# Exploring a minibinder's interface with an anti-anti-sigma factor

The target was an anti-anti-sigma factor from Gammaproteobacteria, possibly a single domain of the full protein, and the starting design was a helical minibinder of 71 residues. All structures here were modeled, and every verdict on binding is a computed prediction, not a measurement.

Target sequence: MKGRILTARLDDVEYINFIGVVRYSDCSGLEAYINQLFQSPKGVNEIAINLENADMLDSTALGLLARISIEFKKATDKQPVIFVKKGELAHILRRVCFDQVFRIVTSQQNKSDLETTQNLNFIELASVHVDENKVLESVLLAHKNLADISKDNLHFYTDISKVLAK

Starting design: SEEERRRRAKRLKLRLYPFSVYFPDDEREALVESLDDPGAYADFLRRYRREARRFLSDDEIDEMIDYYSEQ

Predicted starting complex, target first:
Amino acid sequence: MKGRILTARLDDVEYINFIGVVRYSDCSGLEAYINQLFQSPKGVNEIAINLENADMLDSTALGLLARISIEFKKATDKQPVIFVKKGELAHILRRVCFDQVFRIVTSQQNKSDLETTQNLNFIELASVHVDENKVLESVLLAHKNLADISKDNLHFYTDISKVLAK
Amino acid sequence: SEEERRRRAKRLKLRLYPFSVYFPDDEREALVESLDDPGAYADFLRRYRREARRFLSDDEIDEMIDYYSEQ
């Protein structure tokens, strides 16, 4: 299933929903959205990331989530919340050390939280063609973000350099 | 053209690699060791086709194997 990313704001909470199989080619608008979110004079108090309708996120998409945690920690000294179903994706989040920088809530424990988002006006972030060199730069930076959240993730940054080189 | 083949093979490699977070640790280690040599990477794709098939079609995997075996 093609990846989709939708956002909404209610009061001072930002909601970001990921749907399907999300890879770097589906994230072209997400990077710009993150820039705007943390440069906005209105600020942000809480960030809720809903992965319950996501099947998979590649490591570049995970690296953009890591960037959100880094920027949110700098701005608010808090952790964003991730909602995720039990299963493979939840396991991957812990494997990339997201439990160190996010508050992770499994879907069976958060059913009432999902009900609060039913009436939100979600806006889909566009997936657009981007210059190939800019894509490579974004992939590299996303993997650096993974390395920045934990030393156990350093290999993501060193290994991707080999992929991009040859 | 050869340049088109190279760009397509590289794009497929970049589509596959970020999903390697879903590979078991030993298979991810094998992938990383294969990145230094095109022939070794083709061998990795042959051995671990089942994992790669989760993210690429058999035709796409075969295209990569053919290309990197020739390098």

The binder rested mainly on its first helix. There, K10, L14 and Y17 lay against the target's C-terminal stretch from D159 to K166, while P18, F19 and Y22 met the target's segment from M56 to S59. The backbones of binder V21 and F23 hydrogen-bonded to target R95. From the second helix, D25 and R28 formed salt bridges with target R95 and D159, and V32 and L35 added packing. From the third, R54 paired with target E88 and F55 touched target M56.

Each design below carried one mutation and was compared with the template, meaning the best design up to that point.

## Design 1: V21I

V21I, in the binder's first helix, ranked level with the template. Valine had packed against target F156. Isoleucine kept that contact and the backbone hydrogen bond to target R95, and its extra carbon reached target S59 and I92. The site evidently had room for it, but with no predicted gain, valine stayed.

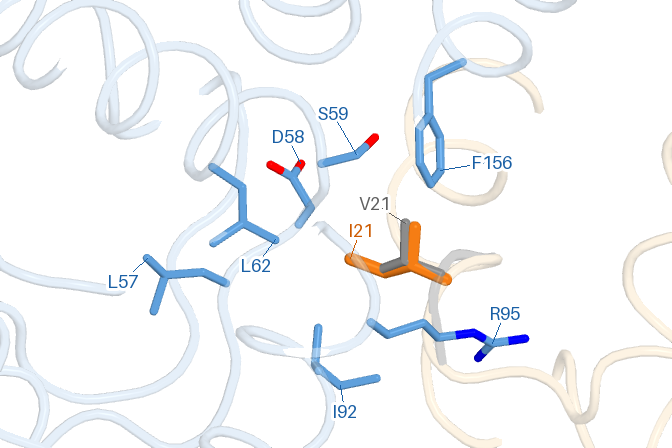
V21I with target S59, I92, R95 and F156, showing the old side chain in gray, the new one in orange and target residues in blue. Throughout, dashed lines are the polar contacts of just the one model drawn; the text counts only contacts that most of the models share.

## Design 2: L14M

The calculation was indifferent to L14M, also in the first helix. Leucine had rested on target L164, and the longer, more flexible methionine touched target V139 as well, while binder P18 lost its packing on target S59. Either hydrophobic side chain seemed to suit this nonpolar patch, and leucine was retained.

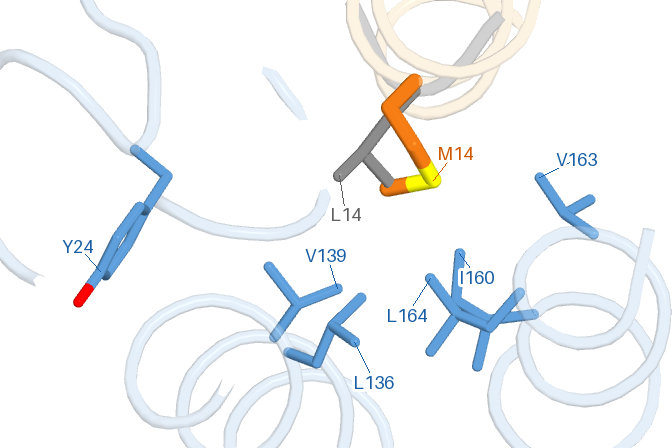
L14M near target V139, I160, V163 and L164.

## Design 3: P24Q

P24Q, in the loop after the binder's first helix, left the ranking essentially unchanged. Proline only grazed target R95, and glutamine did no more. Neither side chain appeared to contribute much to the interface, and the mutation was not kept.

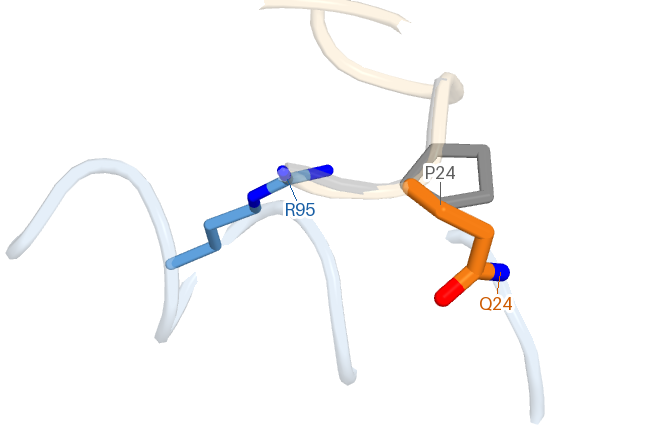
P24Q beside target R95.

## Design 4: V32Y

V32Y, in the second helix, was disfavored by the calculation. Valine had packed against target D159, and tyrosine touched both that residue and target H155. The contacts offer no clear reason for the drop, though a bulky ring may be awkward to accommodate against this polar surface.

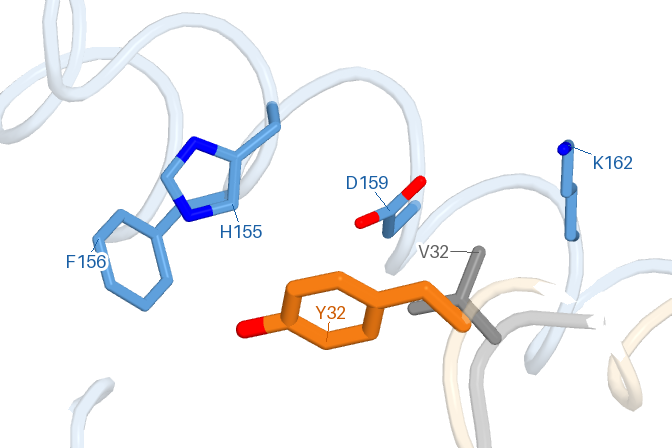
V32Y with target H155, F156, D159 and K162.

## Design 5: Y22F

Y22F, at the end of the first helix, ranked far lower than the template. Phenylalanine still packed against target M56, E88 and I92, but tyrosine's hydrogen bond to the backbone of target L57 was gone. The two residues differ only by a hydroxyl, which points to that bond as a major anchor. A backbone polar group covered by an interface is costly to leave without a partner.

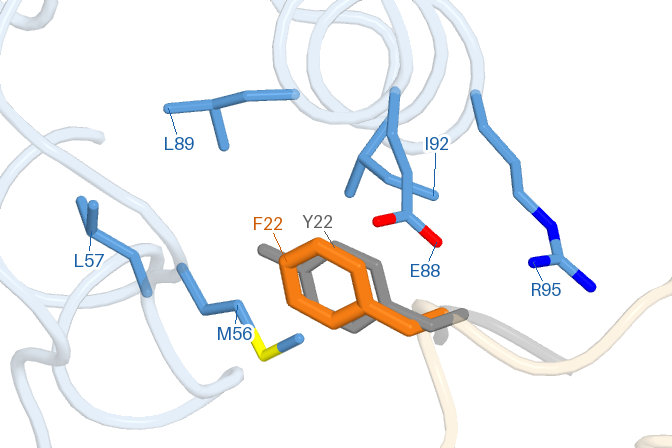
Y22F among target M56, L57, E88 and I92.

## Design 6: V32I

With V32I, the ranking held steady. Isoleucine lay against target D159 just as valine had, and nearby binder L35 and D36 picked up contacts with target D159 and K162. Taken with the tyrosine result, this suggested that the position suits a compact aliphatic side chain. The template kept valine.

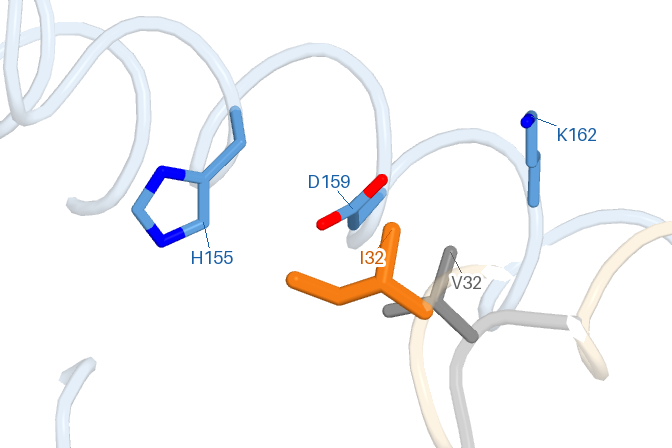
V32I near target H155, D159 and K162.

## Design 7: R54M

The calculation disfavored R54M, in the third helix. Arginine had formed a salt bridge with target E88, whereas methionine made no lasting contact with the target. Methionine is also long and flexible but carries no charge, so the lost ion pair was the likely cause.

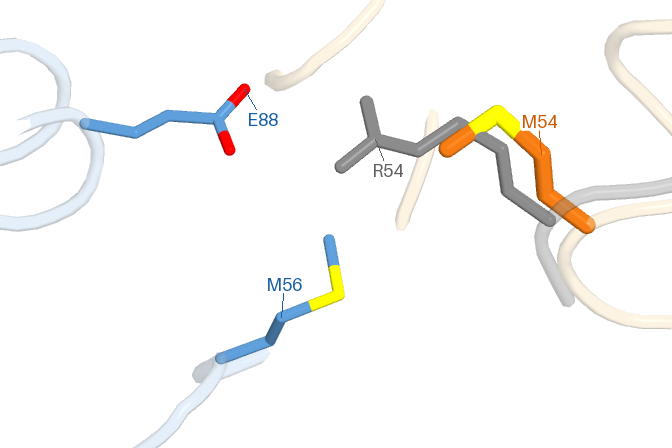
R54M with target M56 and E88.

## Design 8: V21F

V21F ranked below the template. The ring reached well beyond valine's contact with target F156, touching target S59, L62, I92, V96 and L146. At the same time, binder P18 lost its packing and a hydrogen bond with target S59, and binder L14 came away from target L164. A site that accepted isoleucine may have taken phenylalanine only by shifting the first helix, so filling one pocket came at the expense of neighboring contacts.

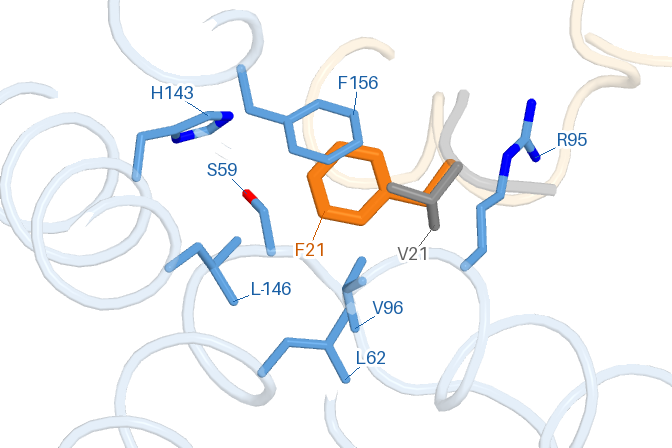
V21F among target S59, L62, V96, L146 and F156.

## Design 9: R54Y

R54Y was strongly disfavored by the calculation. The salt bridge to target E88 disappeared, and tyrosine found no stable contact in its place. Its hydroxyl could in principle hydrogen-bond to a glutamate, but the rigid, neutral side chain did not do so in the model.

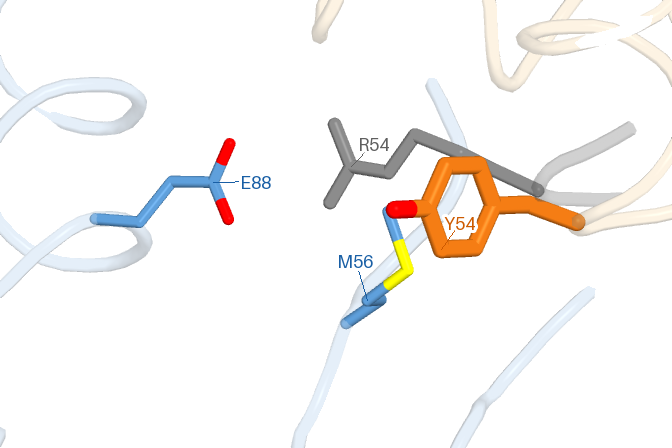
R54Y near target M56 and E88.

## Design 10: R54W

R54W fell far below the template in the ranking. Tryptophan also gave up the pairing with target E88 without settling on the target, and binder K10 lost its packing on target L164. The missing charge fits all three replacements of R54, although the contacts do not show why the aromatic ones cost more than methionine.

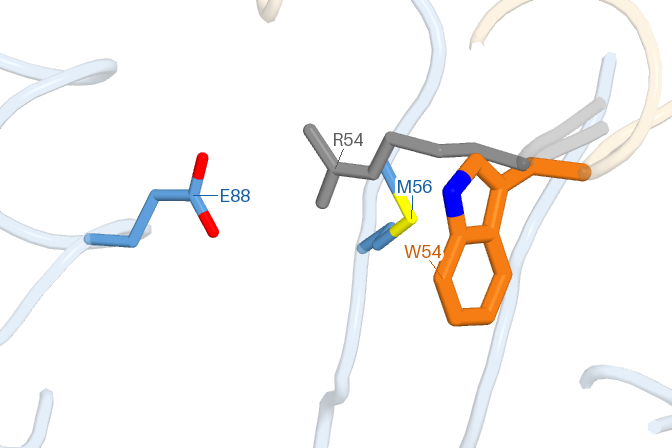
R54W beside target M56 and E88.

## Design 11: P18Q

P18Q, in the first helix, was favored by the calculation. Like proline, glutamine packed against target D58 and kept the backbone hydrogen bonds to target S59. It no longer packed on S59, but it added a hydrogen bond to target T60, which proline's side chain cannot make.

That bond is a plausible source of the gain, and removing a proline from a helix may have helped too. The design rose even though binder K10 lost its hold on target L164, and it became the new template.

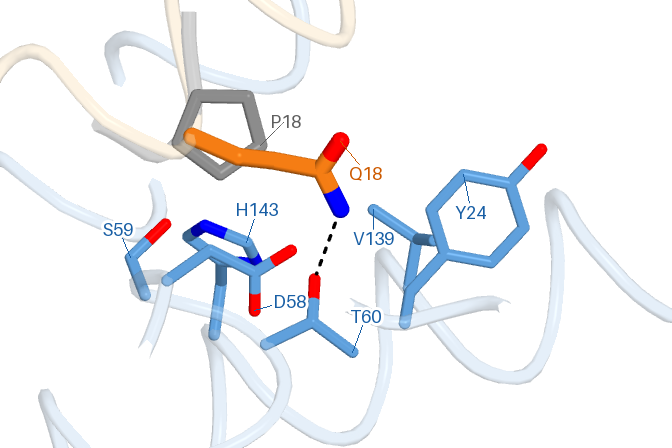
P18Q with target Y24, D58, S59 and T60.

## Design 12: R54M

Made on the template containing Q18, R54M ranked lower. Methionine again lost the salt bridge to target E88 and formed nothing lasting instead. The new hydrogen bond at binder position 18 had apparently not made this ion pair dispensable, so arginine remained.

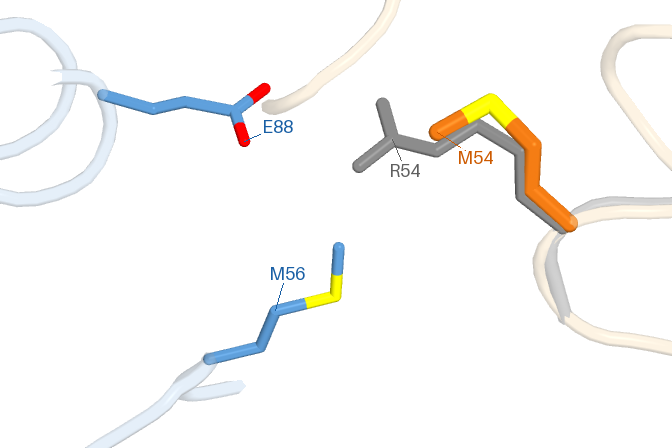
R54M alongside target M56 and E88.

## Design 13: R11W

R11W, in the first helix, was neither favored nor disfavored. In the current template, arginine formed a salt bridge with target E132. Tryptophan hydrogen-bonded to the same glutamate and packed against it and target V135 and L136. Exchanging an ion pair for a neutral bond and hydrophobic contact seemed an even trade, and it was not carried forward.

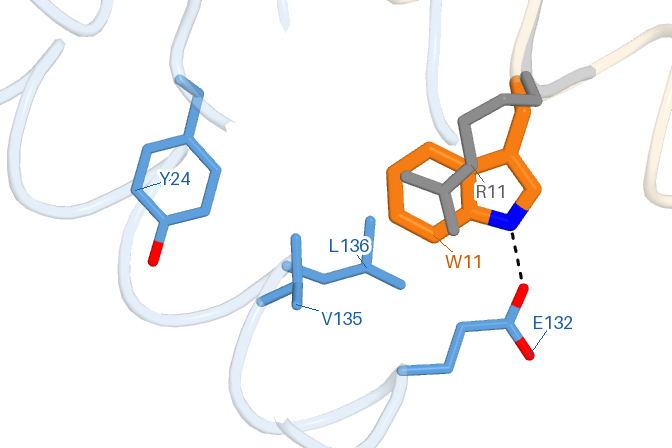
R11W with target E132, V135 and L136.

## Design 14: Y17M

Y17M, also in the first helix, ranked higher than the template. Tyrosine had packed against target D159, I160 and V163 and, in this template, hydrogen-bonded to the backbone of target F156. Methionine kept the packing without the bond. Meanwhile, binder R28 regained its salt bridge with target D159, packed on target F156 and no longer sat close to the like-charged target R95, although binder R11 lost its bridge to target E132.

The slimmer, flexible side chain may have let R28 settle into a better position, so part of the benefit could have been indirect. This design, carrying P18Q and Y17M, became the template.

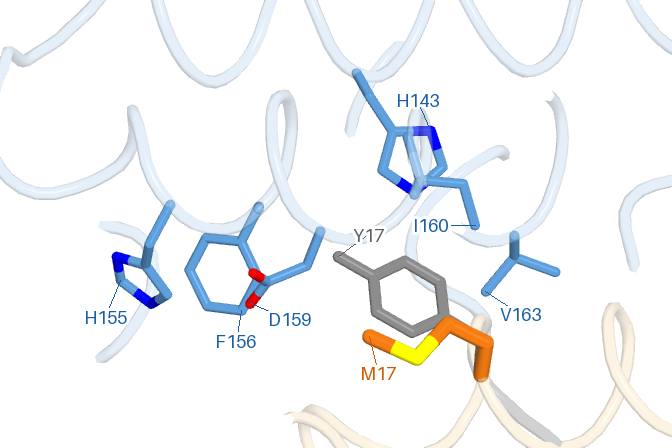
Y17M against target F156, D159, I160 and V163.

## Design 15: Y22L

The calculation heavily disfavored Y22L. Leucine still touched target M56 and I92, but it lost both the packing on target E88 and the hydrogen bond to the backbone of target L57. Contacts gained by binder K10 and K13 did not make up for this. As with phenylalanine, hydrophobic packing alone appeared insufficient without tyrosine's hydroxyl.

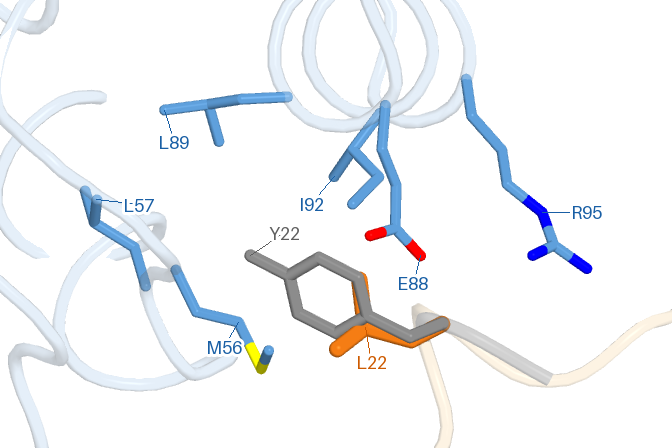
Y22L among target M56, L57, E88 and I92.

## Design 16: Q18H

Q18H ranked about the same as the template. Histidine preserved glutamine's packing on target Y24 and D58, the backbone bonds to target S59 and the hydrogen bond to target T60. It also packed against target T60 and V139. The tie fits the idea that a polar partner for T60 mattered more than added surface. Glutamine stayed in place.

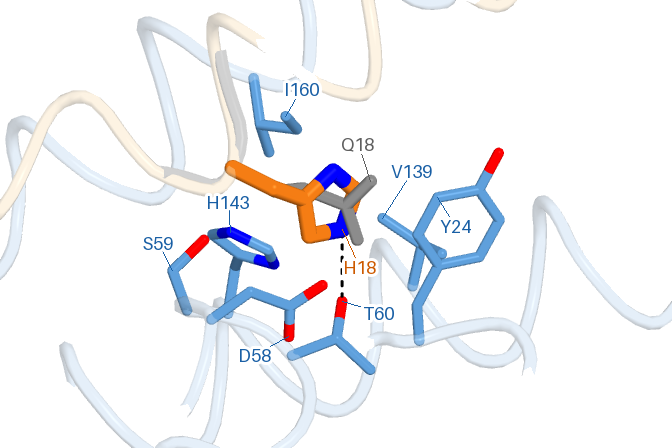
Q18H with target Y24, D58, S59, T60 and V139.

## Design 17: K10E

K10E, a charge reversal in the first helix, made no real difference to the ranking. In this template, lysine only brushed target K166, and glutamate formed no persistent contact. An opposite charge nearby does not guarantee a salt bridge, particularly beside a chain end that is probably mobile. The mutation was dropped.

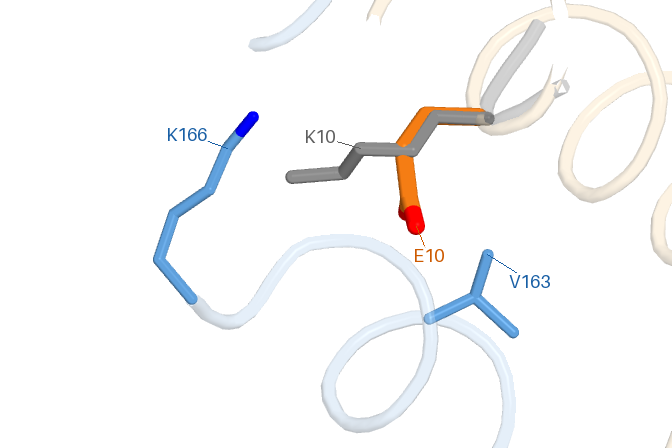
K10E near target V163 and K166.

## Design 18: Q18F

Q18F was disfavored relative to the template. Phenylalanine kept the backbone bonds to target S59 and extended glutamine's packing to target T60, V139, H143 and I160, but it could not hydrogen-bond to T60. Glutamine and histidine both made that bond, while proline and phenylalanine lacked it and fared less well. The bond therefore offers the simplest explanation for the results at this position.

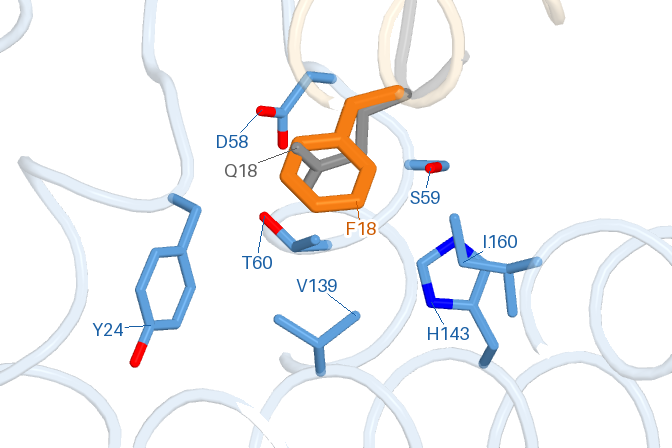
Q18F among target Y24, D58, T60, V139, H143 and I160.

## Design 19: F55Y

F55Y, in the third helix, ranked on a par with the template. Both rings packed against target M56, and the added hydroxyl found no partner on the target. Elsewhere, binder D36 formed a salt bridge with target K166, without a predicted benefit overall. Phenylalanine was retained.

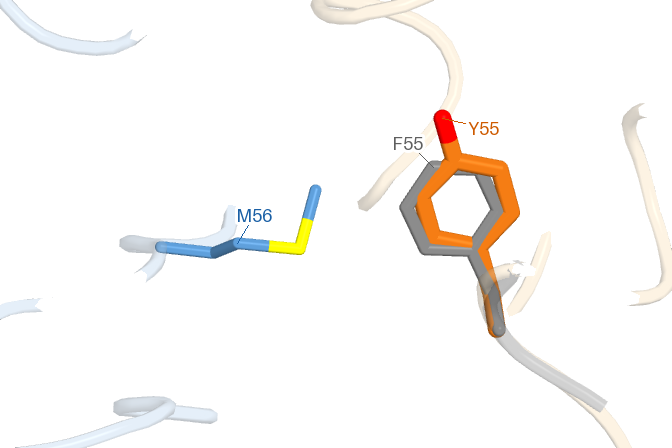
F55Y beside target M56.

## The final design

The best design overall was design 14, which carried P18Q and Y17M. It ranked far higher than the starting design, and its interface was predicted with confidence.

Final sequence: SEEERRRRAKRLKLRLMQFSVYFPDDEREALVESLDDPGAYADFLRRYRREARRFLSDDEIDEMIDYYSEQ

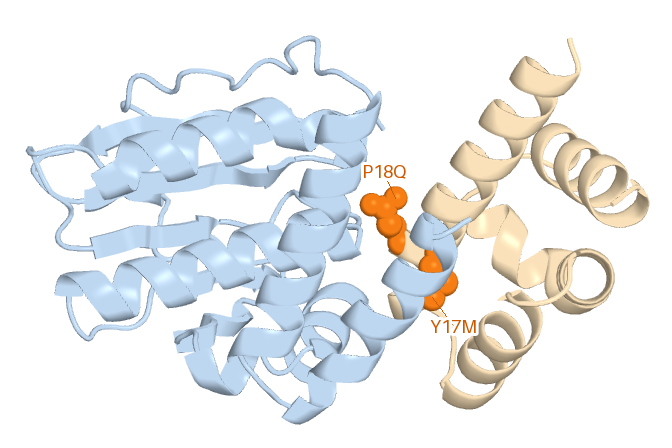
The final complex, with the target in pale blue, the binder in pale orange and the side chains changed from the start as orange spheres.

## What this target wants from a binder

The predictions favored three well-placed polar side chains on the binder: tyrosine at 22 to bond with the backbone of target L57, arginine at 54 to pair with target E88, and glutamine or histidine at 18 to bond with target T60. Backbone hydrogen bonds from binder positions 18, 21 and 23 to target S59 and R95 accompanied them.

Around these anchors, the calculation favored moderately sized hydrophobic residues. Methionine at binder position 17 covered target I160 and V163, with binder R28 nearby to pair with target D159. Leucine or methionine served at binder position 14, and valine or isoleucine at 21 and 32. Binder F19 packed on target V21, R23, M56 and D58, though no alternative was tried, and either phenylalanine or tyrosine at binder position 55 could cover target M56. The mutations tried at binder positions 10, 11 and 24 were neutral.

The predictions argued against removing the hydroxyl of binder Y22 or the charge of binder R54, and against placing phenylalanine at 18 or 21 or tyrosine at 32. Those larger rings touched more of the target yet ranked lower. In these models, keeping the key polar groups paired counted for more than enlarging the contact surface.